Mutations in a minibinder modelled against a Microbacterium ribonuclease

The starting design was a helical minibinder of 64 residues that lay against a Microbacterium ribonuclease mainly through its first and third helices. Nothing here was measured: all structures and effects on binding came from computational prediction.

Target sequence: MTVVAPKLTLERRLLTECDLIISLDEVGRGALAGPVAVGAAVMDAAGARRRVPEGLRDSKLVTERRRPDVAARAAAWVQASGVGWASAAEVDAVGIMRALGLAASRAVQSVVDSGVDLDGALVLLDGNHDYVSPVHPVPLRVRPVVKGDRDCASVSAASVIAKVARDTYMAELHEGHPAYQWDRNKGYASLEHRDAIRSVGLSPHHRSSWAIADVPTLF

Starting binder sequence: SIAEQIRRAERAARNLQRDLQEIIEAMAGGGSTEEEIEEDEDVQKMRERVRYLQAVIAKLKAQQ

The predicted pose of the binder on its target:
């Protein structure tokens, strides 16, 4: 049996046609609370010749205990990395798809701010829809890749980096709002999260456009 | 009041349905199959939330 691990086959091919790849992947799109985040991982041709870090795979397949260590190895492996955020309030104000675009644009900007030159860069975006170009202030070369977080090691790196960053953010929010149990549910719906909303109401970190506090029990 | 609760729940359901539909349309426009859309974890969770809100609305209307 061949264990499914992400490869650099696509990245190596693309790097014959561009100087850098900026790989993007999102986390938190469907949560009831907290931001949506996009991870960015930068790969150049030299980096694409290095071995993929052991344990790197779709972030959902990495155990929660191991995930911070895998993210640290991924960040050390890539030329640069960053995370872009859009708050729950931004989701409420502009809608989920535009908020995702803002987070993606901010992720790109974070690696640009660290010294990455967009000239000659190709944005490799997990999924099949370019949600970043409409909101980013300068033109980007964007290539969506279906299942990129599973198949492409640079996208897998962005994926795990984003996941750890958002999980850490939700754990920090939990310290100020322990009733919602965000350290466990990461802002997603659960029986405990719904019960807490019913009991203590919505927080400023909830996507209030999707939620109500005053609900009867259904039974 | 029950009427205010109904209005808030209906608005939340509409807002969530709108955002969910945008996700679904983006996936379909990019070539995702109906099966792939149905298996997406966020789509599943958002659909469950829509059904939950609709059940709340129905219960509140029964109490009017």
């Amino acid at each position: 049996m061949t264990v499914v691990a992400p490869k650099l086959t696509l990245e190596r091919r693309l790097l014959t046609e561009c100087d850098l790849i900026i790989s993007l992947d999102e986390v938190g799109r469907g949560a009831l609370a907290g931001p949506v985040a996009v991870g960015a991982a930068v790969m150049d041709a030299a980096g694409a010749r290095r071995r993929v870090p052991e344990g790197l795979r779709d972030s959902k397949l990495v155990t929660e205990r191991r995930r911070p260590d895998v993210a640290a190895r991924a960040a050390a492996w890539v030329q640069a990395s960053g995370v872009g955020w859009a708050s729950a309030a931004e989701v409420d104000a502009v809608g989920i798809m535009r908020a995702l675009g803002l987070a993606a644009s901010r992720a790109v900007q974070s690696v640009v701010d660290s010294g990455v030159d967009l000239d000659g860069a190709l944005v490799l975006l997990d999924g099949n829809h370019d949600y970043v170009s409409p909101v980013h202030p300068v033109p980007l070369r964007v290539r969506p890749v279906v299942k990129g977080d599973r198949d492409c090691a640079s996208v897998s790196a962005a994926s795990v980096i984003a996941k750890v960053a958002r999980d850490t953010y939700m754990a920090e929010l939990h310290e100020g709002h322990p009733a919602y149990q965000w350290d466990r549910n990461k802002g997603y719906a659960s029986l405990e999260h719904r019960d807490a909303i019913r009991s203590v109401g919505l927080s400023p970190h909830h996507r209030s456009s999707w939620a109500i506090a005053d609900v009867p029990t259904l039974f | 009041s029950i009427a205010e609760q109904i209005r808030r729940a209906e608005r939340a359901a509409r807002n969530l349905q709108r955002d969910l539909q945008e996700i679904i349309e983006a996936m379909a426009g990019g070539g995702s199959t109906e099966e792939e859309i149905e298996e997406d974890e966020d789509v599943q969770k958002m659909r469950e939330r829509v059904r939950y809100l609709q059940a709340v609305i129905a219960k509140l209307k029964a109490q009017q």

Helix 1 of the binder ran from target D214 past W210 and I96 to N128 and H129. Helix 3 began at target R29, G30 and Y188 and ended along the nonpolar side chains of V215, P216 and L218. Each variant was made from the best design so far, called the baseline, and compared with it.

The first variant, A26Q with M27S and A55M, left predicted binding essentially unchanged. In helix 1, Q26 kept the alanine's packing on target H129, added a hydrogen bond to it and reached target M97. S27 still bonded to target N128, as this contact used the binder's backbone, and M55 in helix 3 only grazed target L218, as alanine had. The starting design remained the baseline.

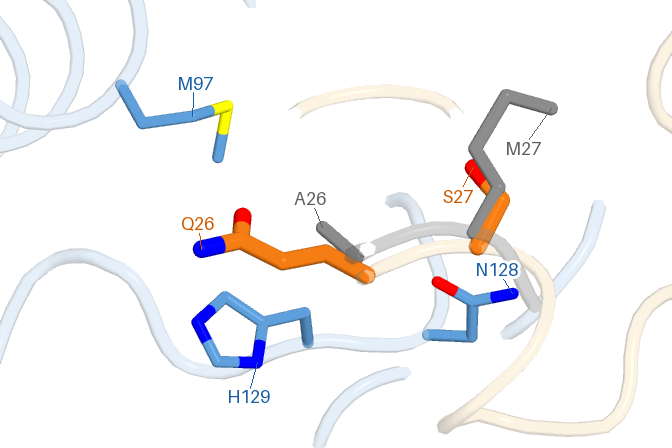
A26Q and M27S near target M97, N128 and H129, with old side chains gray, new ones orange and target residues blue. Only one of the repeated predictions is pictured each time, with dashes for its possible hydrogen bonds; a bond that most other predictions lack is treated as absent in the text.

I23V with V56L was strongly disfavored by the calculation. The shorter V23 in helix 1 traded target I96 for M97 while staying on R29. In helix 3, L56 added target P216 to the valine's partners, V215 and L218, but binder L53 lost target I212. A longer side chain may have shifted the helix, although either mutation could have been responsible.

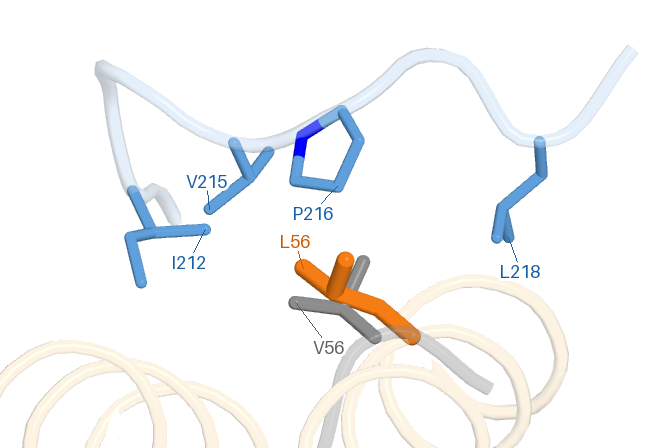
V56L with target I212, V215, P216 and L218.

With A26K and D42E, the modelled interaction became much weaker. The binder took a different pose, in which K26 was off target H129 and only brushed D130. D42, early in helix 3, had formed a salt bridge with target R29 and hydrogen bonds to Y188 and the G30 backbone. E42 kept the bridge and met H129 but lost both hydrogen bonds, suggesting that the right charge was not enough.

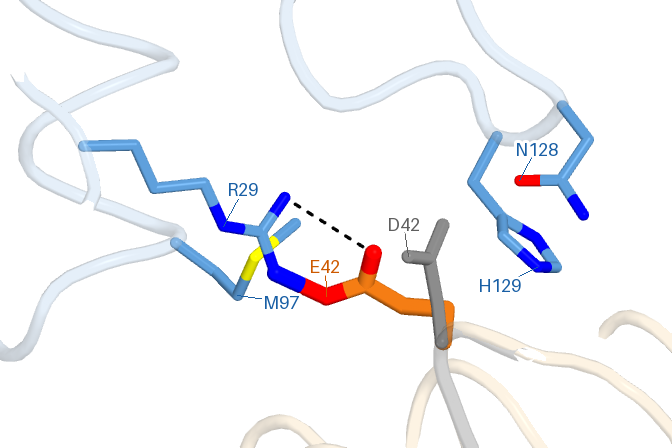
D42E with target R29, M97, N128 and H129, the old binder laid onto the new pose.

A26N and E41R together were computed to be highly unfavorable. Binder A26 had rested on target H129 and E41 on target K60, but the variant could not be placed reliably. An arginine beside that lysine could have been repelled, though there were no contacts to confirm this.

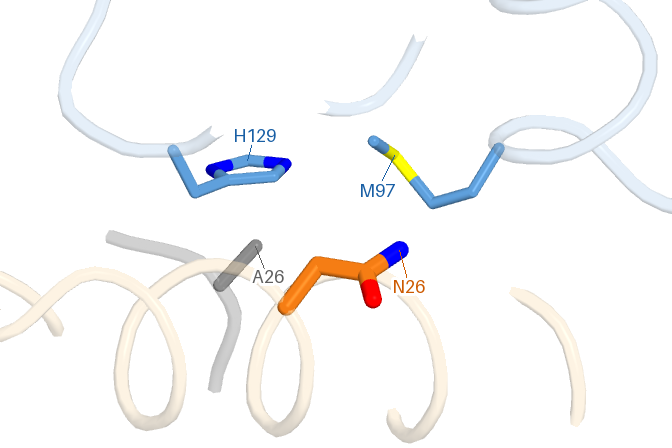
A26N with target M97 and H129.

Predicted binding was also sharply reduced by A26V, L53A and K59E. Again no dependable pose emerged. Besides putting a branched residue next to target H129, the variant removed the leucine that packed on target I212 and the lysine that lay over P216 and L218 and bonded to the T217 and L218 backbone. These effects could not be separated.

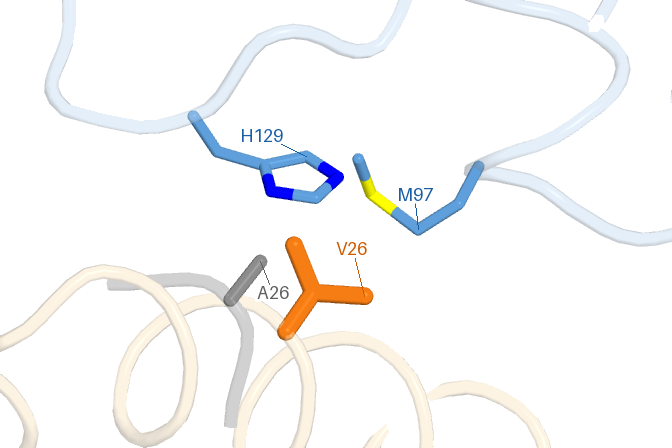
A26V with target M97 and H129.

Q5K with D19N, both in helix 1, was favored by the calculation. K5 packed on target D214 as glutamine had, now with a complementary charge. N19 stayed against target I96 and W210 but exchanged the aspartate's hydrogen bond to W210 for one to the I96 backbone. A neutral amide can donate hydrogen bonds and is easier to bury than a carboxylate, which may have suited these nonpolar neighbors. Binder E22 also gained a bond to the target M97 backbone, while L53 lost target I212. This variant became the baseline.

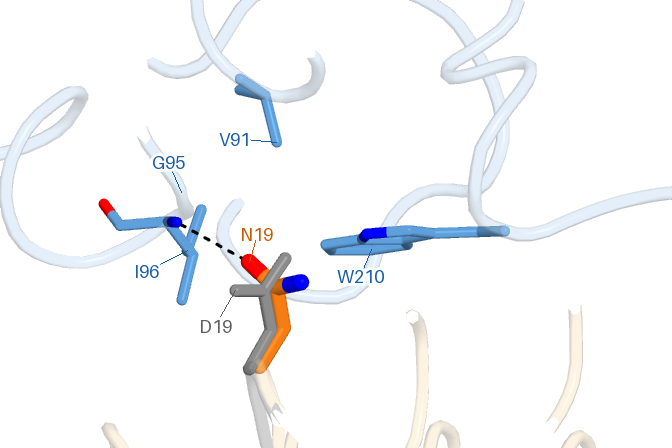
D19N with target V91, G95, I96 and W210.

Adding K5R, M27T and R49V made little difference to predicted binding. R5 formed a salt bridge with target D214, and T27 preserved the backbone bond to target N128. V49, in helix 3, still packed on target L32 and removed a positive charge from beside R194. The loss of binder E22's bond to target M97 and of K59's packing on target T217 may have offset these gains. None of the three was kept.

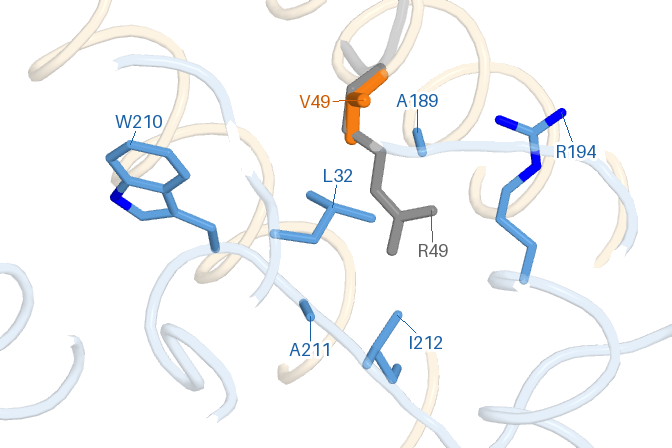
R49V with target L32, A189, R194, W210, A211 and I212.

The combination of E34Q, K45H and E48D was computed to be about neutral. Binder positions 34, in helix 2, and 48, in helix 3, had no stable target contact before or after. H45 took over the lysine's packing on target Y188, and binder E22 lost its bond to target M97. The baseline stayed as it was.

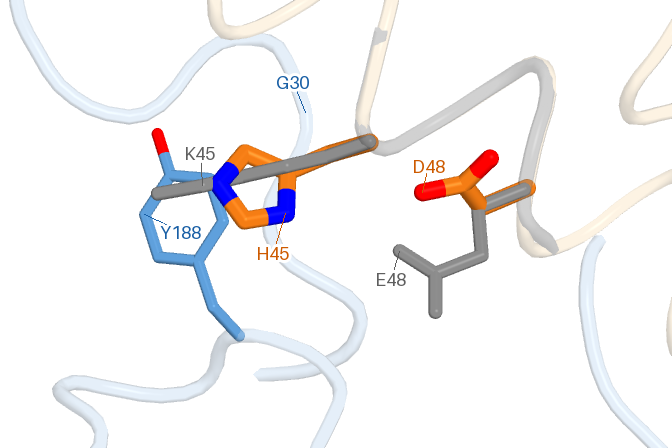
K45H and E48D with target G30 and Y188.

L16T, E22Y and R49F weakened the modelled interaction. In helix 1, T16 replaced leucine's packing on target W210 with a hydrogen bond to that residue's backbone. Y22 touched target M97 without the glutamate's bond, and binder A12 lost target A211. F49 spread from target L32 onto A189 and R194, but this wider contact may not have made up for less nonpolar cover on the tryptophan.

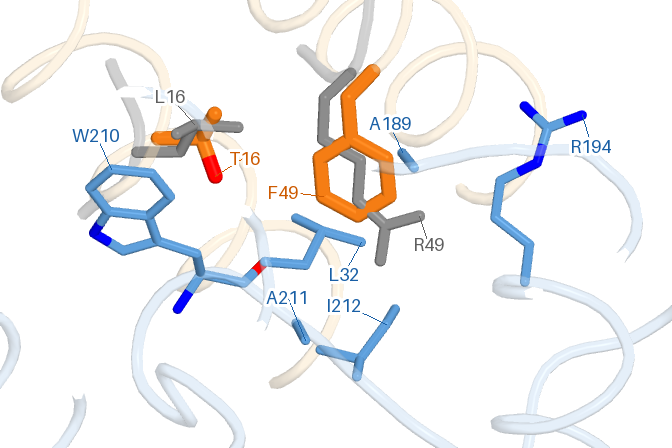
R49F and L16T with target L32, A189, R194, W210, A211 and I212.

N19D combined with V56L was heavily disfavored by the calculation. The restored aspartate bonded to target W210 rather than the I96 backbone, and binder E22 lost its bond to target M97. L56 again reached target P216, while binder K59 stopped packing on T217. V56L had now accompanied a large predicted loss twice, which cast suspicion on it without isolating it.

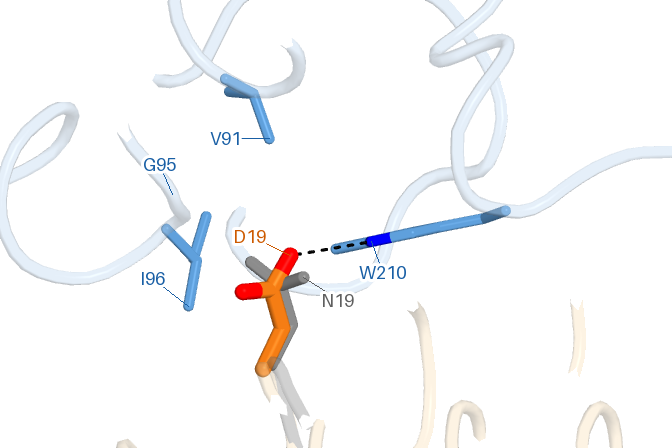
N19D with target V91, G95, I96 and W210.

Predicted binding was improved by K45H, R49H and Q63M, all in helix 3. H49 kept the packing on target L32 and, where arginine had brought a like charge close to R194, formed hydrogen bonds to R194 and the W210 backbone. Binder E48 gained a salt bridge with R194, although E22 lost its bond to target M97. M63 packed on target P216, which glutamine had hardly reached, and H45 remained on Y188. Because K45H had appeared in a neutral variant, the other two mutations seemed likelier sources of the gain. All three were carried into the new baseline.

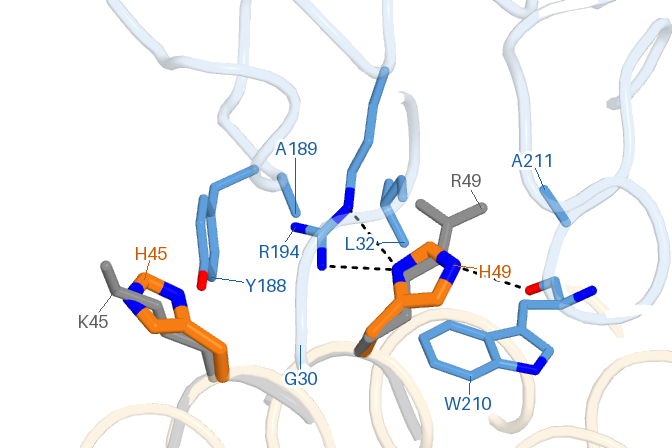
R49H and K45H with target G30, L32, Y188, A189, R194, W210 and A211.

R8Q, A9V and Y52L were computed to be unfavorable as a set. In helix 1, Q8 was as marginal to target I212 as arginine had been, whereas V9 now packed on it. In helix 3, tyrosine had spanned target R194 and L218, but L52 reached only R194, and the salt bridge from binder E48 disappeared. Binder A12 and G30 also lost contacts with target A211 and N128. New ones elsewhere, including a bridge from binder E36 to target K147, evidently did not compensate.

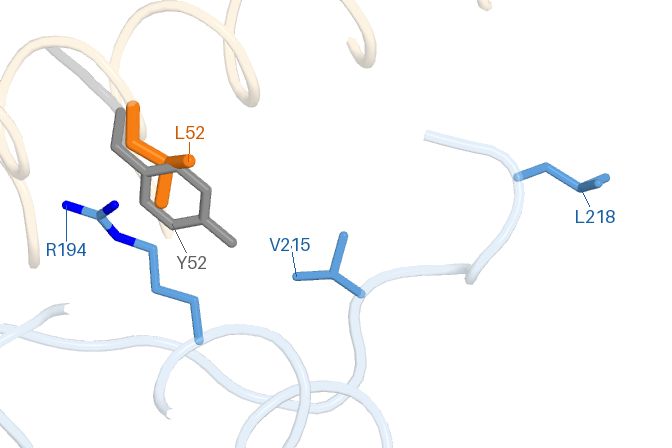
Y52L with target R194, V215 and L218.

The modelled interaction was weaker with M27T, H49I and A55V. T27 retained the backbone bond to target N128. I49, whose side chain cannot hydrogen-bond, gave up target L32, R194 and W210 and packed only on A189. V55 lost the alanine's contact with target L218, and binder V56 and K59 came away from L218 and T217, respectively. The lost histidine bonds and the looser end of helix 3 were both plausible causes.

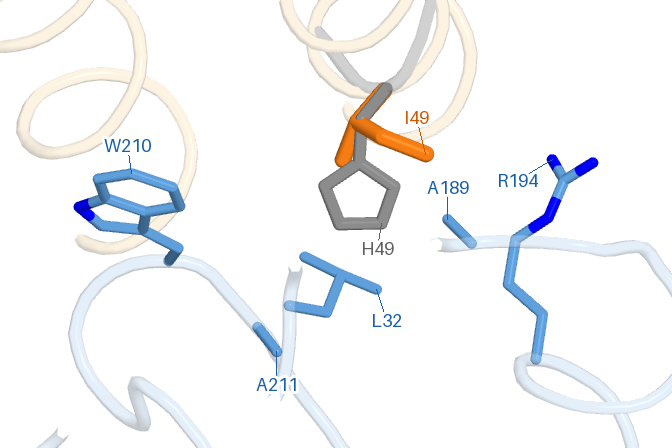
H49I with target L32, A189, R194, W210 and A211.

L16F, D42Y and Y52R greatly reduced predicted binding. No trustworthy pose was obtained. The replaced residues had held target W210 (L16), target R29, G30 and Y188 (D42), and target R194 and L218 (Y52). Crowding by the new rings or repulsion between R52 and target R194 was conceivable but could not be checked.

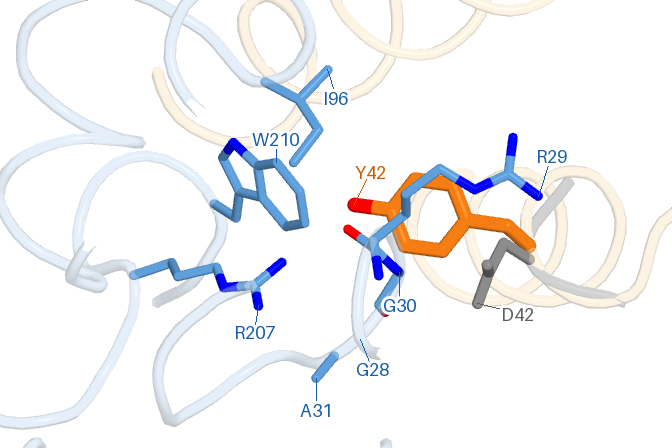
D42Y with target G28, R29, G30, A31, I96, R207 and W210, the variant laid onto the earlier design's pose.

A26H, D42Q and V56W were strongly disfavored by the calculation. H26 extended beyond target H129 to M97 and Y131. Q42 kept the hydrogen bonds to target G30 and Y188 and removed a like charge near target E26, but forfeited the R29 salt bridge. The bulky W56 stayed on target V215 and reached P216 and F219 but left L218, as did binder Y52 and A55. Both the missing bridge and the disturbed packing may have contributed.

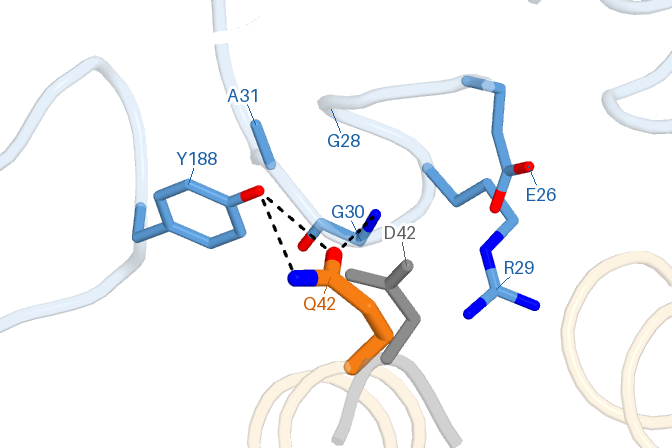
D42Q with target E26, G28, R29, G30, A31 and Y188.

The best design overall carried Q5K, D19N, K45H, R49H and Q63M. Its interface was modelled with confidence, and its predicted binding was much improved over the start.

Final binder sequence: SIAEKIRRAERAARNLQRNLQEIIEAMAGGGSTEEEIEEDEDVQHMREHVRYLQAVIAKLKAMQ

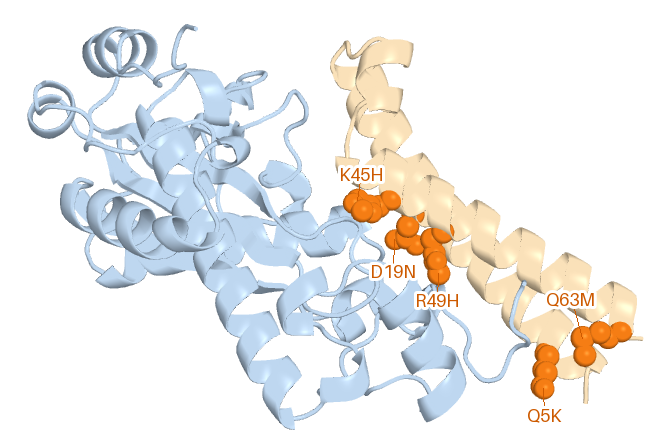
The final complex, with the target pale blue, the binder pale orange and side chains that differ from the start as orange spheres.

Although mutations were always tested in groups, the predictions favored a consistent pattern. Helix 1 did best with a positive residue at position 5 facing target D214, leucine at 16 on target W210, and a neutral amide at 19 bonding to the target I96 backbone. Position 27 contacted target N128 through its backbone and tolerated serine or threonine. Helix 3 did best with aspartate at 42, which engaged target R29, G30 and Y188 together, and histidine at 49 between target L32, R194 and W210. Y52, A55, V56, K59 and M63 then covered the target's stretch from V215 to L218. The predictions argued against replacing D42, enlarging V56, shortening Y52 or making position 16 polar, and at position 26 only alanine and glutamine appeared without a large loss. Extra contacts were not in themselves enough to improve predicted binding.